The site on this target, the protein component of ribonuclease P from Bacteroidota, posed a mixed chemical problem. It combined hydrophobic side chains on strands and a helix with many lysines and arginines. A binder had to cover the nonpolar surface while accommodating flexible, positively charged groups that are costly to remove from water.

Target sequence: MSTTRIHQRFTLQAVERLKLRKQIETLFQTGEAFSVFPLRVVYQYLPERGEAEPSPVRIGFSIPKKRLRKAVQRNRVRRLLKEAWRLQKHALYAQVPATAQLHCFFIYTGNDQFTFPDAEKVVKKVMGRLLRIVNPAPESGQGETAAGANA

Starting minibinder, 93 residues: NDADAVNNMPDSDWLRLLRLSYEYLRNGGVDPNDPDPQLYLKYEDFEEIFDIIFDVLYAVLYGGGGADVDDVDDEEAVDAEYEAFSEQIEQLQ

Co-folded model of the target and the binder:
């Protein structure tokens, strides 16, 4: 029953990371996407979780080189996003059904002016979208269809 | 504002472009489901897509930890692999 310890910790352990070749390939081939600038998020909700999967969520981060050419710039953005995720992830973990798992990947499309308040704000918005994905509202017929609603 | 076509692309189109580009690269530059690869290879638009593919695929293709900064201690090796990948992409044109 090690999944309970993961739900209560603010660390980001290996079982919470999306780093396995098969999992990454499947996510990008069959997943869905949404955007909250400066992030594009690729995700896949898996209704069945394997027994070797103690975490309700696996997450990966991509900071492509074109917009941030120096490794120190990319590493800083990566750390800001990971920190913001670590502080907010437990609300999502609590909503993923015990039999299910969410895989997601954050892809950064911003510049080198990214701050922790920026990271905290964008991750909060992303979390709201992910929460609806793993636990859809009973009002599924009232979804907003227009672009620009609640960006 | 159309300063960056890829950044302004709707999410569904962006994800479809990423998938087609990934399969195009994996199949040696020929998409078996779409015989006109020129639709997927505009330099300015695809450079960023292939950059994303490399960053994600580094963990897939090479089995390394290049996609996660906490575990990466050898950015020179990652940069060398990126240059080799970029050369491969340029040969698709």
């Amino acid at each position: 029953m090690s999944t309970t310890r993961i739900h209560q910790r603010f660390t980001l352990q290996a079982v919470e990371r999306l780093k396995l070749r098969k999992q990454i390939e499947t996510l990008f081939q069959t997943g869905e996407a949404f955007s909250v600038f400066p992030l594009r998020v690729v995700y896949q909700y898996l209704p069945e979780r394997g027994e070797a999967e103690p975490s309700p969520v696996r997450i990966g981060f991509s900071i492509p080189k074109k917009r941030l050419r120096k490794a120190v710039q990319r590493n800083r953005v990566r750390r800001l996003l990971k920190e913001a995720w670590r502080l907010q992830k437990h609300a999502l973990y609590a909503q993923v059904p015990a039999t299910a798992q969410l895989h997601c990947f954050f892809i950064y499309t911003g510049n080198d002016q990214f701050t922790f308040p920026d990271a905290e704000k964008v991750v909060k918005k992303v979390m709201g979208r992910l929460l609806r994905i793993v636990n859809p509202a009973p009002e599924s017929g009232q979804g907003e269809t227009a672009a620009g609603a609640n960006a | 504002n159309d300063a960056d076509a890829v950044n302004n692309m709707p999410d569904s189109d962006w994800l479809r472009l990423l998938r087609l580009s990934y399969e195009y690269l994996r199949n040696g530059g020929v998409d078996p489901n779409d015989p006109d690869p020129q639709l997927y290879l505009k330099y300015e638009d695809f450079e960023e897509i292939f950059d994303i593919i490399f960053d994600v695929l580094y963990a897939v293709l090479y089995g390394g930890g290049g996609a996660d900064v906490d575990d990466v201690d050898d950015e020179e090796a990652v940069d060398a692999e990126y240059e080799a990948f970029s050369e491969q992409i340029e040969q698709l044109q």

In the starting design, binder helix 2 lay across the target's strands and reached its Phe28, while helix 4 ran alongside the target loop from Pro64 to Arg67. All structures and binding effects described here were predictions from computer models, and none was measured.

The first variant combined N8R and D55E and was predicted to match the starting design. Binder position 8, in helix 1, only grazed target Arg40 as either residue. In helix 4, Asp55 had hydrogen-bonded to target Ser62 and the Ile63 backbone, whereas the longer Glu55 lay against Pro64 and Lys65 and bonded to the Lys65 backbone. One set of polar contacts apparently replaced another, and the starting design was retained.

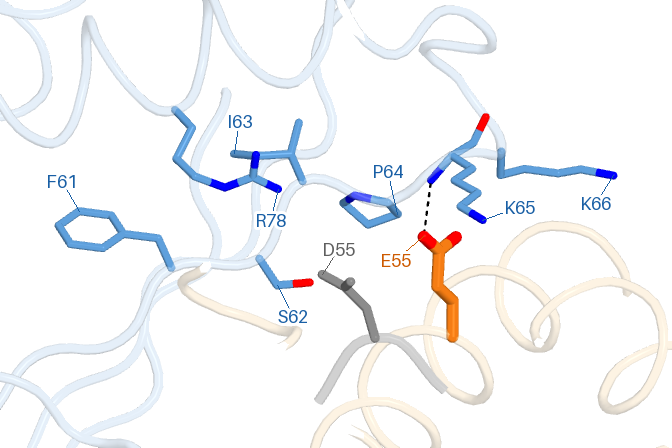
D55E is shown near target Ser62, Ile63, Pro64 and Lys65, with the old side chain gray, the new one orange and target residues blue. Only one of the repeated predictions is pictured each time, with dashes for its possible hydrogen bonds; a bond that most other predictions lack is treated as absent in the text.

For E47P, the predicted direction of binding was downward. Binder Glu47 had only brushed target Lys66, and proline made no lasting contact. Although binder Glu83 gained a salt bridge to target Lys65, proline lacks a backbone amide hydrogen and may have disturbed helix 4.

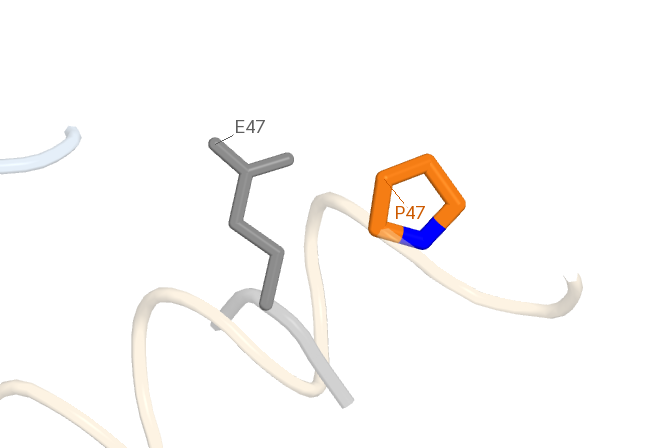
E47P is shown with the old binder laid onto the new pose and no target residue near enough to draw.

When the binder took on E48A, the result was a predicted loss of binding. Glu48, in helix 4, had rested against target Lys66 and formed a salt bridge with Arg67. Alanine, short and uncharged, kept neither interaction, which probably explained the loss.

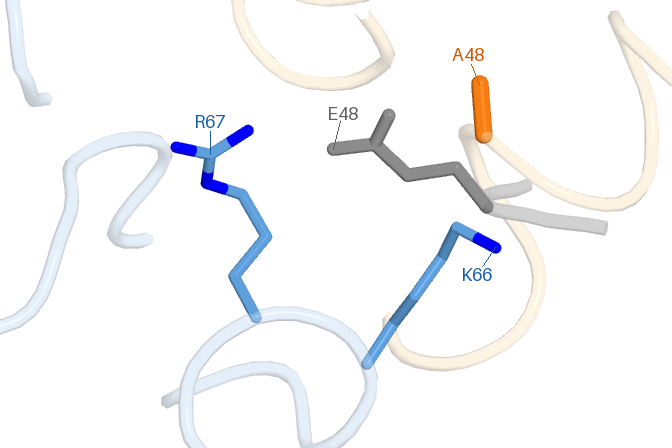
E48A is shown with target Lys66 and Arg67.

The model suggested that E48V left affinity about where it was. Valine also gave up the salt bridge to target Arg67 but, unlike alanine, still reached Lys66. In this setting, contact with the lysine appeared sufficient, though it offered no gain and the substitution was not kept.

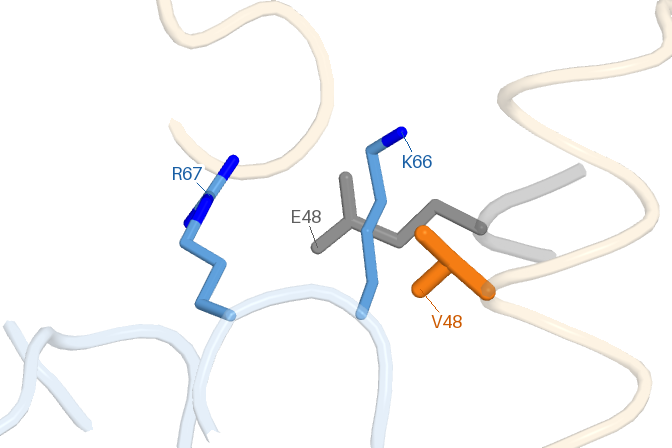
E48V is shown with target Lys66 and Arg67.

With A67V, the starting design was predicted to remain the better binder. Neither alanine nor valine at this binder loop position touched the target consistently, so the contacts did not explain the decline.

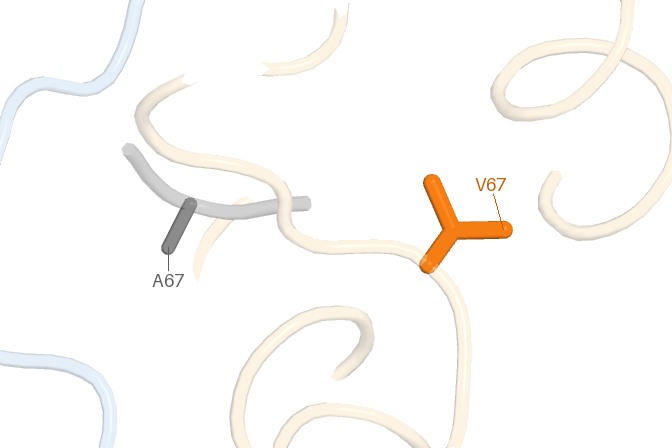
A67V is shown with the old binder laid onto the new pose and no target residue near enough to draw.

For V6I together with W14F, predicted binding moved upward. In binder helix 1, Ile6 preserved the backbone hydrogen bond to target Arg40 and extended to Thr109. In helix 2, the smaller Phe14 stayed against target Arg40 and Ile107 but no longer reached Val42. The pose shifted, bringing binder Val56 against target Ile107 and Val60 against Phe28, while binder Asp55 gained a bond to the target's Lys66 backbone. The hydrophobic surfaces may have fitted together better, although neither substitution could be credited alone. Both were carried forward in the new best design so far.

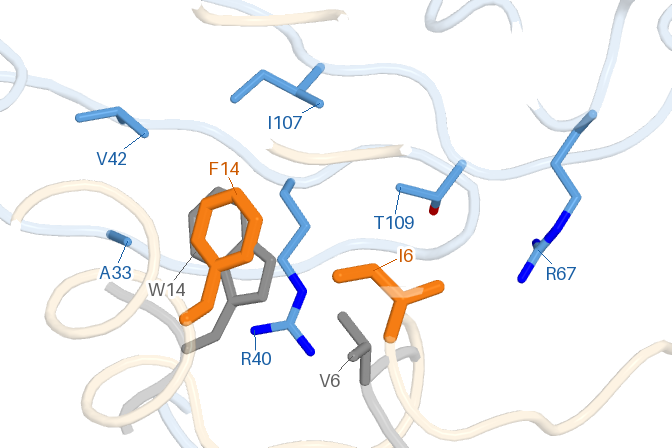
V6I and W14F are shown with target Arg40, Val42, Ile107 and Thr109.

Introducing D55E alone into this design produced no appreciable change in predicted binding. In the shifted pose, binder Asp55 lay against target Pro64 and Lys65 and bonded to the backbone of Lys65 and Lys66. Glutamate kept all of this except the Lys66 bond. Either acid seemed able to engage the loop, and aspartate was retained.

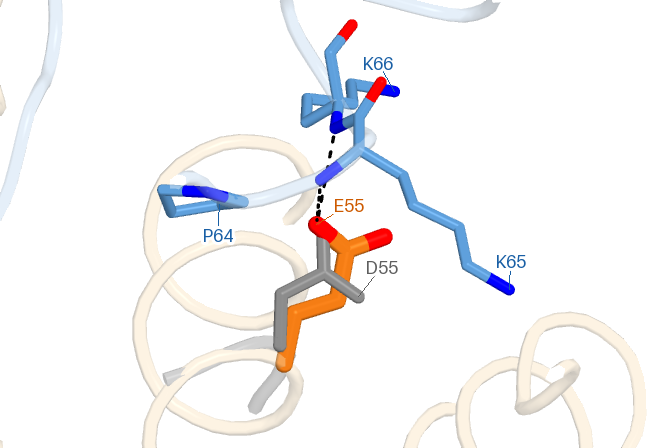
D55E is shown with target Pro64, Lys65 and Lys66.

The model indicated that D70Q left affinity essentially unchanged. Asp70, in a binder loop, had contacted target Asn75, while glutamine made only glancing contact with Arg78. The charge seemed to contribute little in this design, and the substitution was not adopted.

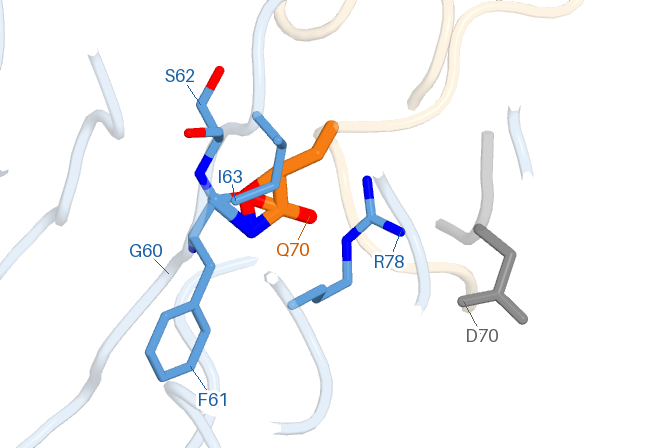
D70Q is shown near target Ser62, Ile63 and Arg78, with the old binder laid onto the new pose.

Against a variant carrying P10F and D73N, the best design so far was predicted to be much the stronger binder. Both positions lay in binder loops, where Pro10 had skimmed target Arg40 and Asp73 had no persistent partner. The variant could not be placed reliably on the target, so its contacts were unknown. Losing the rigid proline just before helix 2 was one possible cause, but the substitutions were not separated.

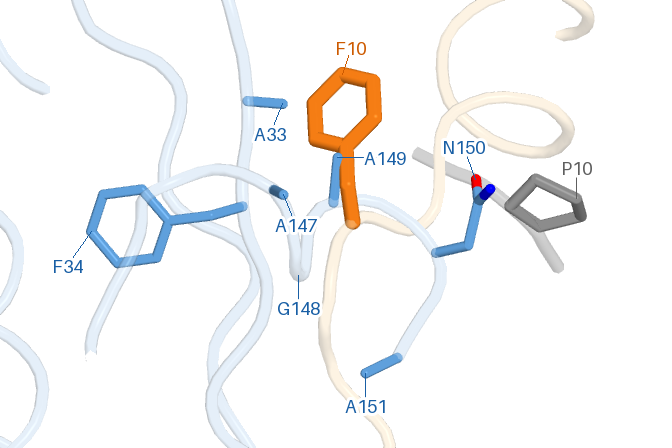
P10F is shown near target Ala33, Phe34 and Ala147 to Ala151, with the variant laid onto the earlier design's pose.

For I6V with R19T, the predicted effect on binding was negative. Returning to valine preserved the binder's backbone bond to target Arg40 but removed the contact with Thr109. Arg19, in binder helix 2, had hydrogen-bonded to the backbone of target Phe28, Gln29 and Gly31, and the short threonine bonded only to Phe28. The pose shifted, and contacts with target Glu25 and Gln29 were lost elsewhere. Reduced reach at either position could have been responsible.

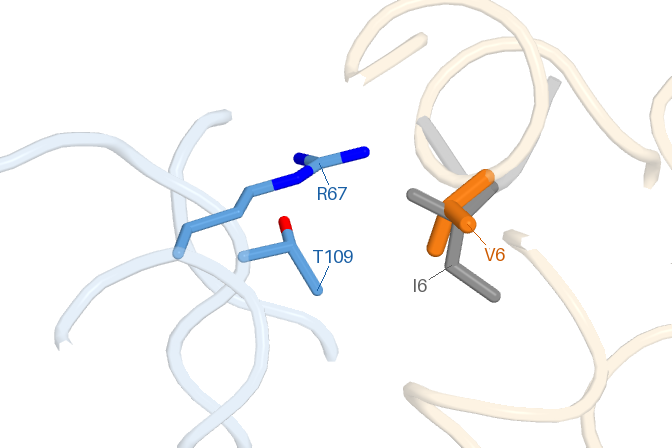
I6V is shown with target Arg67 and Thr109.

Giving the binder D51Y resulted in a predicted improvement in binding. Asp51, in helix 4, had lain against target Lys66 and formed a salt bridge with it. Tyrosine gave up the charge pairing but kept the contact, and an aromatic ring is well suited to lying along a lysine's hydrocarbon chain. Target Lys65 also gained a hydrogen bond from the binder's Val72 backbone and a salt bridge with binder Asp74. These gains apparently outweighed the lost ion pair and some lost contact with target Glu25 and Gln29. The variant, now carrying V6I, W14F and D51Y, became the best design so far.

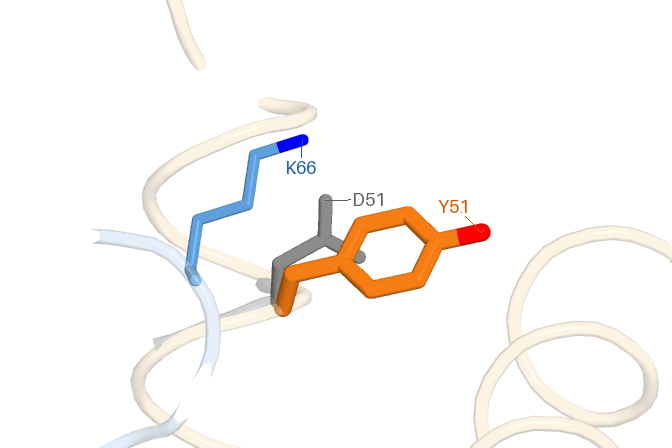
D51Y is shown with target Lys66.

The model suggested that A3P with D55E left affinity far lower than before. Near the binder's N-terminus, Pro3 pressed against target Arg67, which alanine had scarcely reached, while Glu55 reproduced the contacts of aspartate. Binder Asn7 lost its hydrogen bonds to target Arg40 and Thr109, and binder Phe14 moved from target Ile107 to Val42. Because D55E had been tolerated earlier, displacement of helix 1 by the proline was the likelier explanation, though it was not isolated.

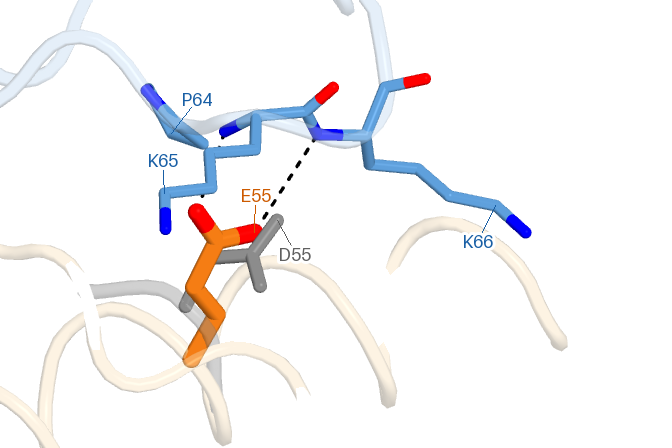
D55E is shown with target Pro64, Lys65 and Lys66.

With E48V added to the Tyr51 design, the best design so far was predicted to stay ahead. As before, valine kept contact with target Lys66 and lost the Arg67 salt bridge. This time, the links from binder Val72 and Asp74 to target Lys65 disappeared as well. A substitution that was neutral in the starting design was therefore costly here, perhaps because Glu48 helped to hold the newer arrangement around the loop.

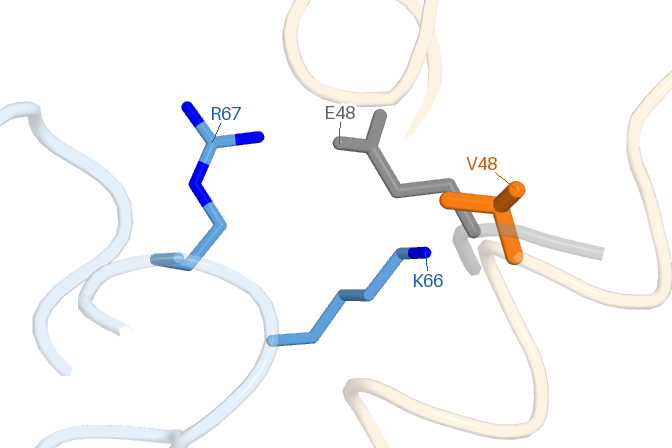
E48V is shown with target Lys66 and Arg67.

For Y51L with D55E, predicted binding went down. Binder Leu51 hardly reached target Lys66, and Glu55 touched only Lys65, without its backbone hydrogen bonds. Binder contacts with target Arg40, Val42 and Phe28 were also lost. The result was consistent with a flat ring suiting position 51 better than a branched aliphatic group, but D55E may have shared the cost.

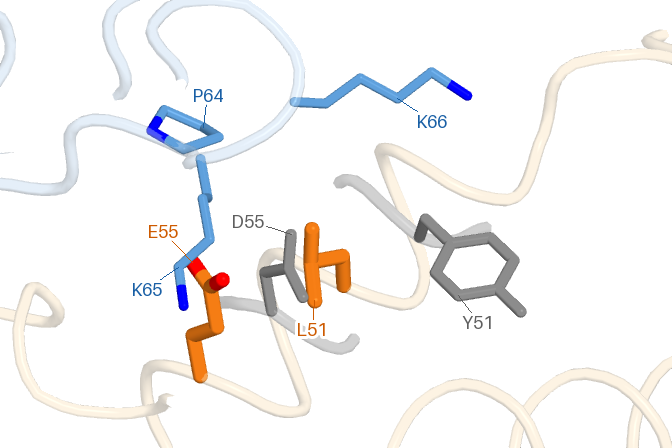
Y51L and D55E are shown near target Pro64, Lys65 and Lys66, with the old binder laid onto the new pose.

Introducing R19Q and E48Y led to a large predicted loss of binding. Binder Gln19 bonded only to the target's Gln29 backbone, giving up the bonds from arginine to Phe28 and Gly31. Tyr48 lay against target Lys66 and Arg67 but could not form a salt bridge, and binder Ile52 and Asp55 lost part of their hold on that loop. A new salt bridge from binder Glu47 to target Lys66 did not compensate. Two polar anchors had been weakened together, and their shares of the loss were unresolved.

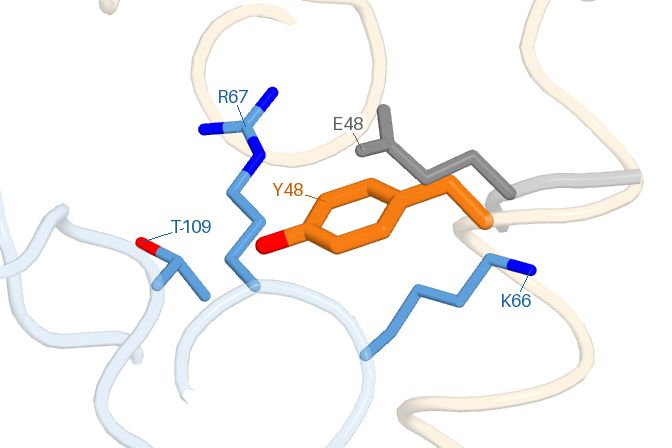
E48Y is shown with target Lys66, Arg67 and Thr109.

The model indicated that I6K with E48L left affinity much reduced. Binder Lys6 made no stable contact, forfeiting the interactions with target Arg40 and Thr109, and the adjacent Asn7 came away from Phe37, Arg40 and Thr109. Leu48 retained target Lys66 but not the Arg67 salt bridge. Both substitutions made the binder more positive near a basic surface, so unfavorable electrostatics may have compounded the lost contacts.

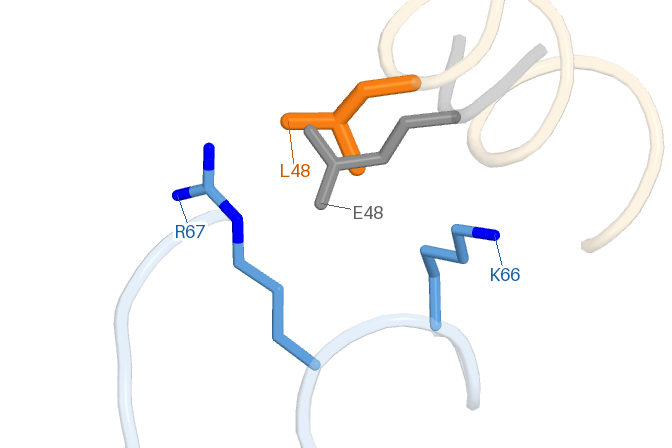
E48L is shown with target Lys66 and Arg67.

With Y22R, the best design so far was predicted to be roughly matched. In binder helix 2, Tyr22 had rested against target Glu25 and hydrogen-bonded to it, whereas arginine formed a salt bridge with the same residue. The two ways of engaging the carboxylate seemed about equivalent, and tyrosine was retained.

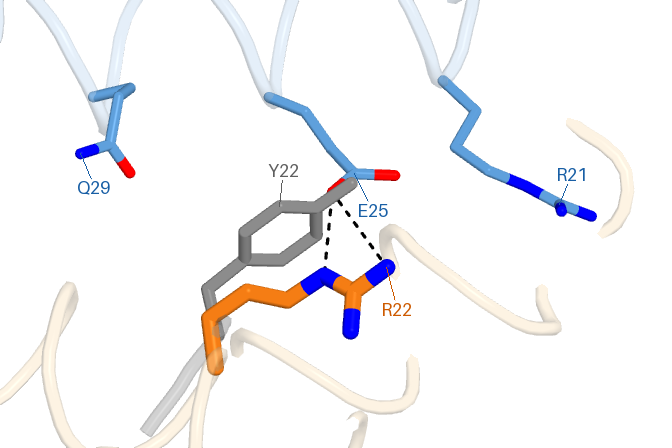
Y22R is shown with target Arg21, Glu25 and Gln29.

The best design overall carried V6I, W14F and D51Y. It was predicted to bind far better than the starting design, and its interface was modelled with confidence.

Final sequence: NDADAINNMPDSDFLRLLRLSYEYLRNGGVDPNDPDPQLYLKYEDFEEIFYIIFDVLYAVLYGGGGADVDDVDDEEAVDAEYEAFSEQIEQLQ

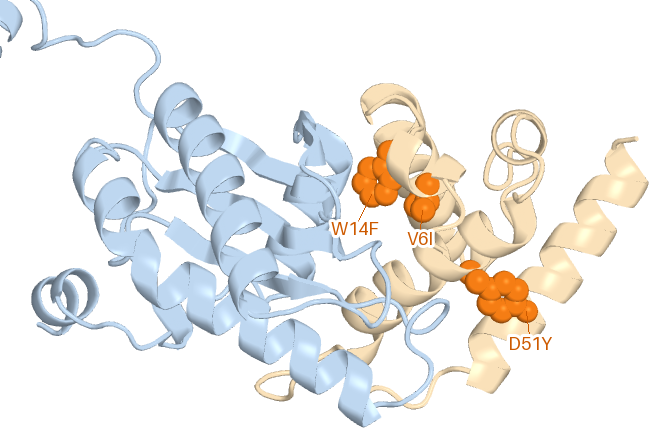
The final complex is shown with the target pale blue, the binder pale orange and the side chains that differ from the start as orange spheres.

Taken together, the predictions favored a hydrophobic center bordered by specific polar contacts. Binder Phe14, Leu15, Leu18, Val56, Leu57 and Val60 covered target Ile24, Phe28, Val42 and Ile107, although most of these binder positions were never varied. Isoleucine at 6 and phenylalanine at 14 were favored as a pair, with the binder backbone at 6, 7 and 9 and the Asp11 side chain holding target Arg40. Arginine at 19, long enough to bridge the target backbone from Phe28 to Gly31, was present in every leading design. At 22, either tyrosine or arginine suited target Glu25.

Along the target's basic loop, the predictions favored tyrosine at binder position 51 against Lys66, glutamate at 48 for Arg67, and an acid at 55 for the loop backbone, with aspartate the safer choice. They disfavored proline at 47, valine at 67, alanine at 48 and, once Tyr51 was present, valine at 48. Proline at 3, lysine at 6, phenylalanine at 10, shorter residues at 19, leucine or tyrosine at 48 and leucine at 51 appeared only in paired substitutions with lower predicted binding, so the case against each was less certain.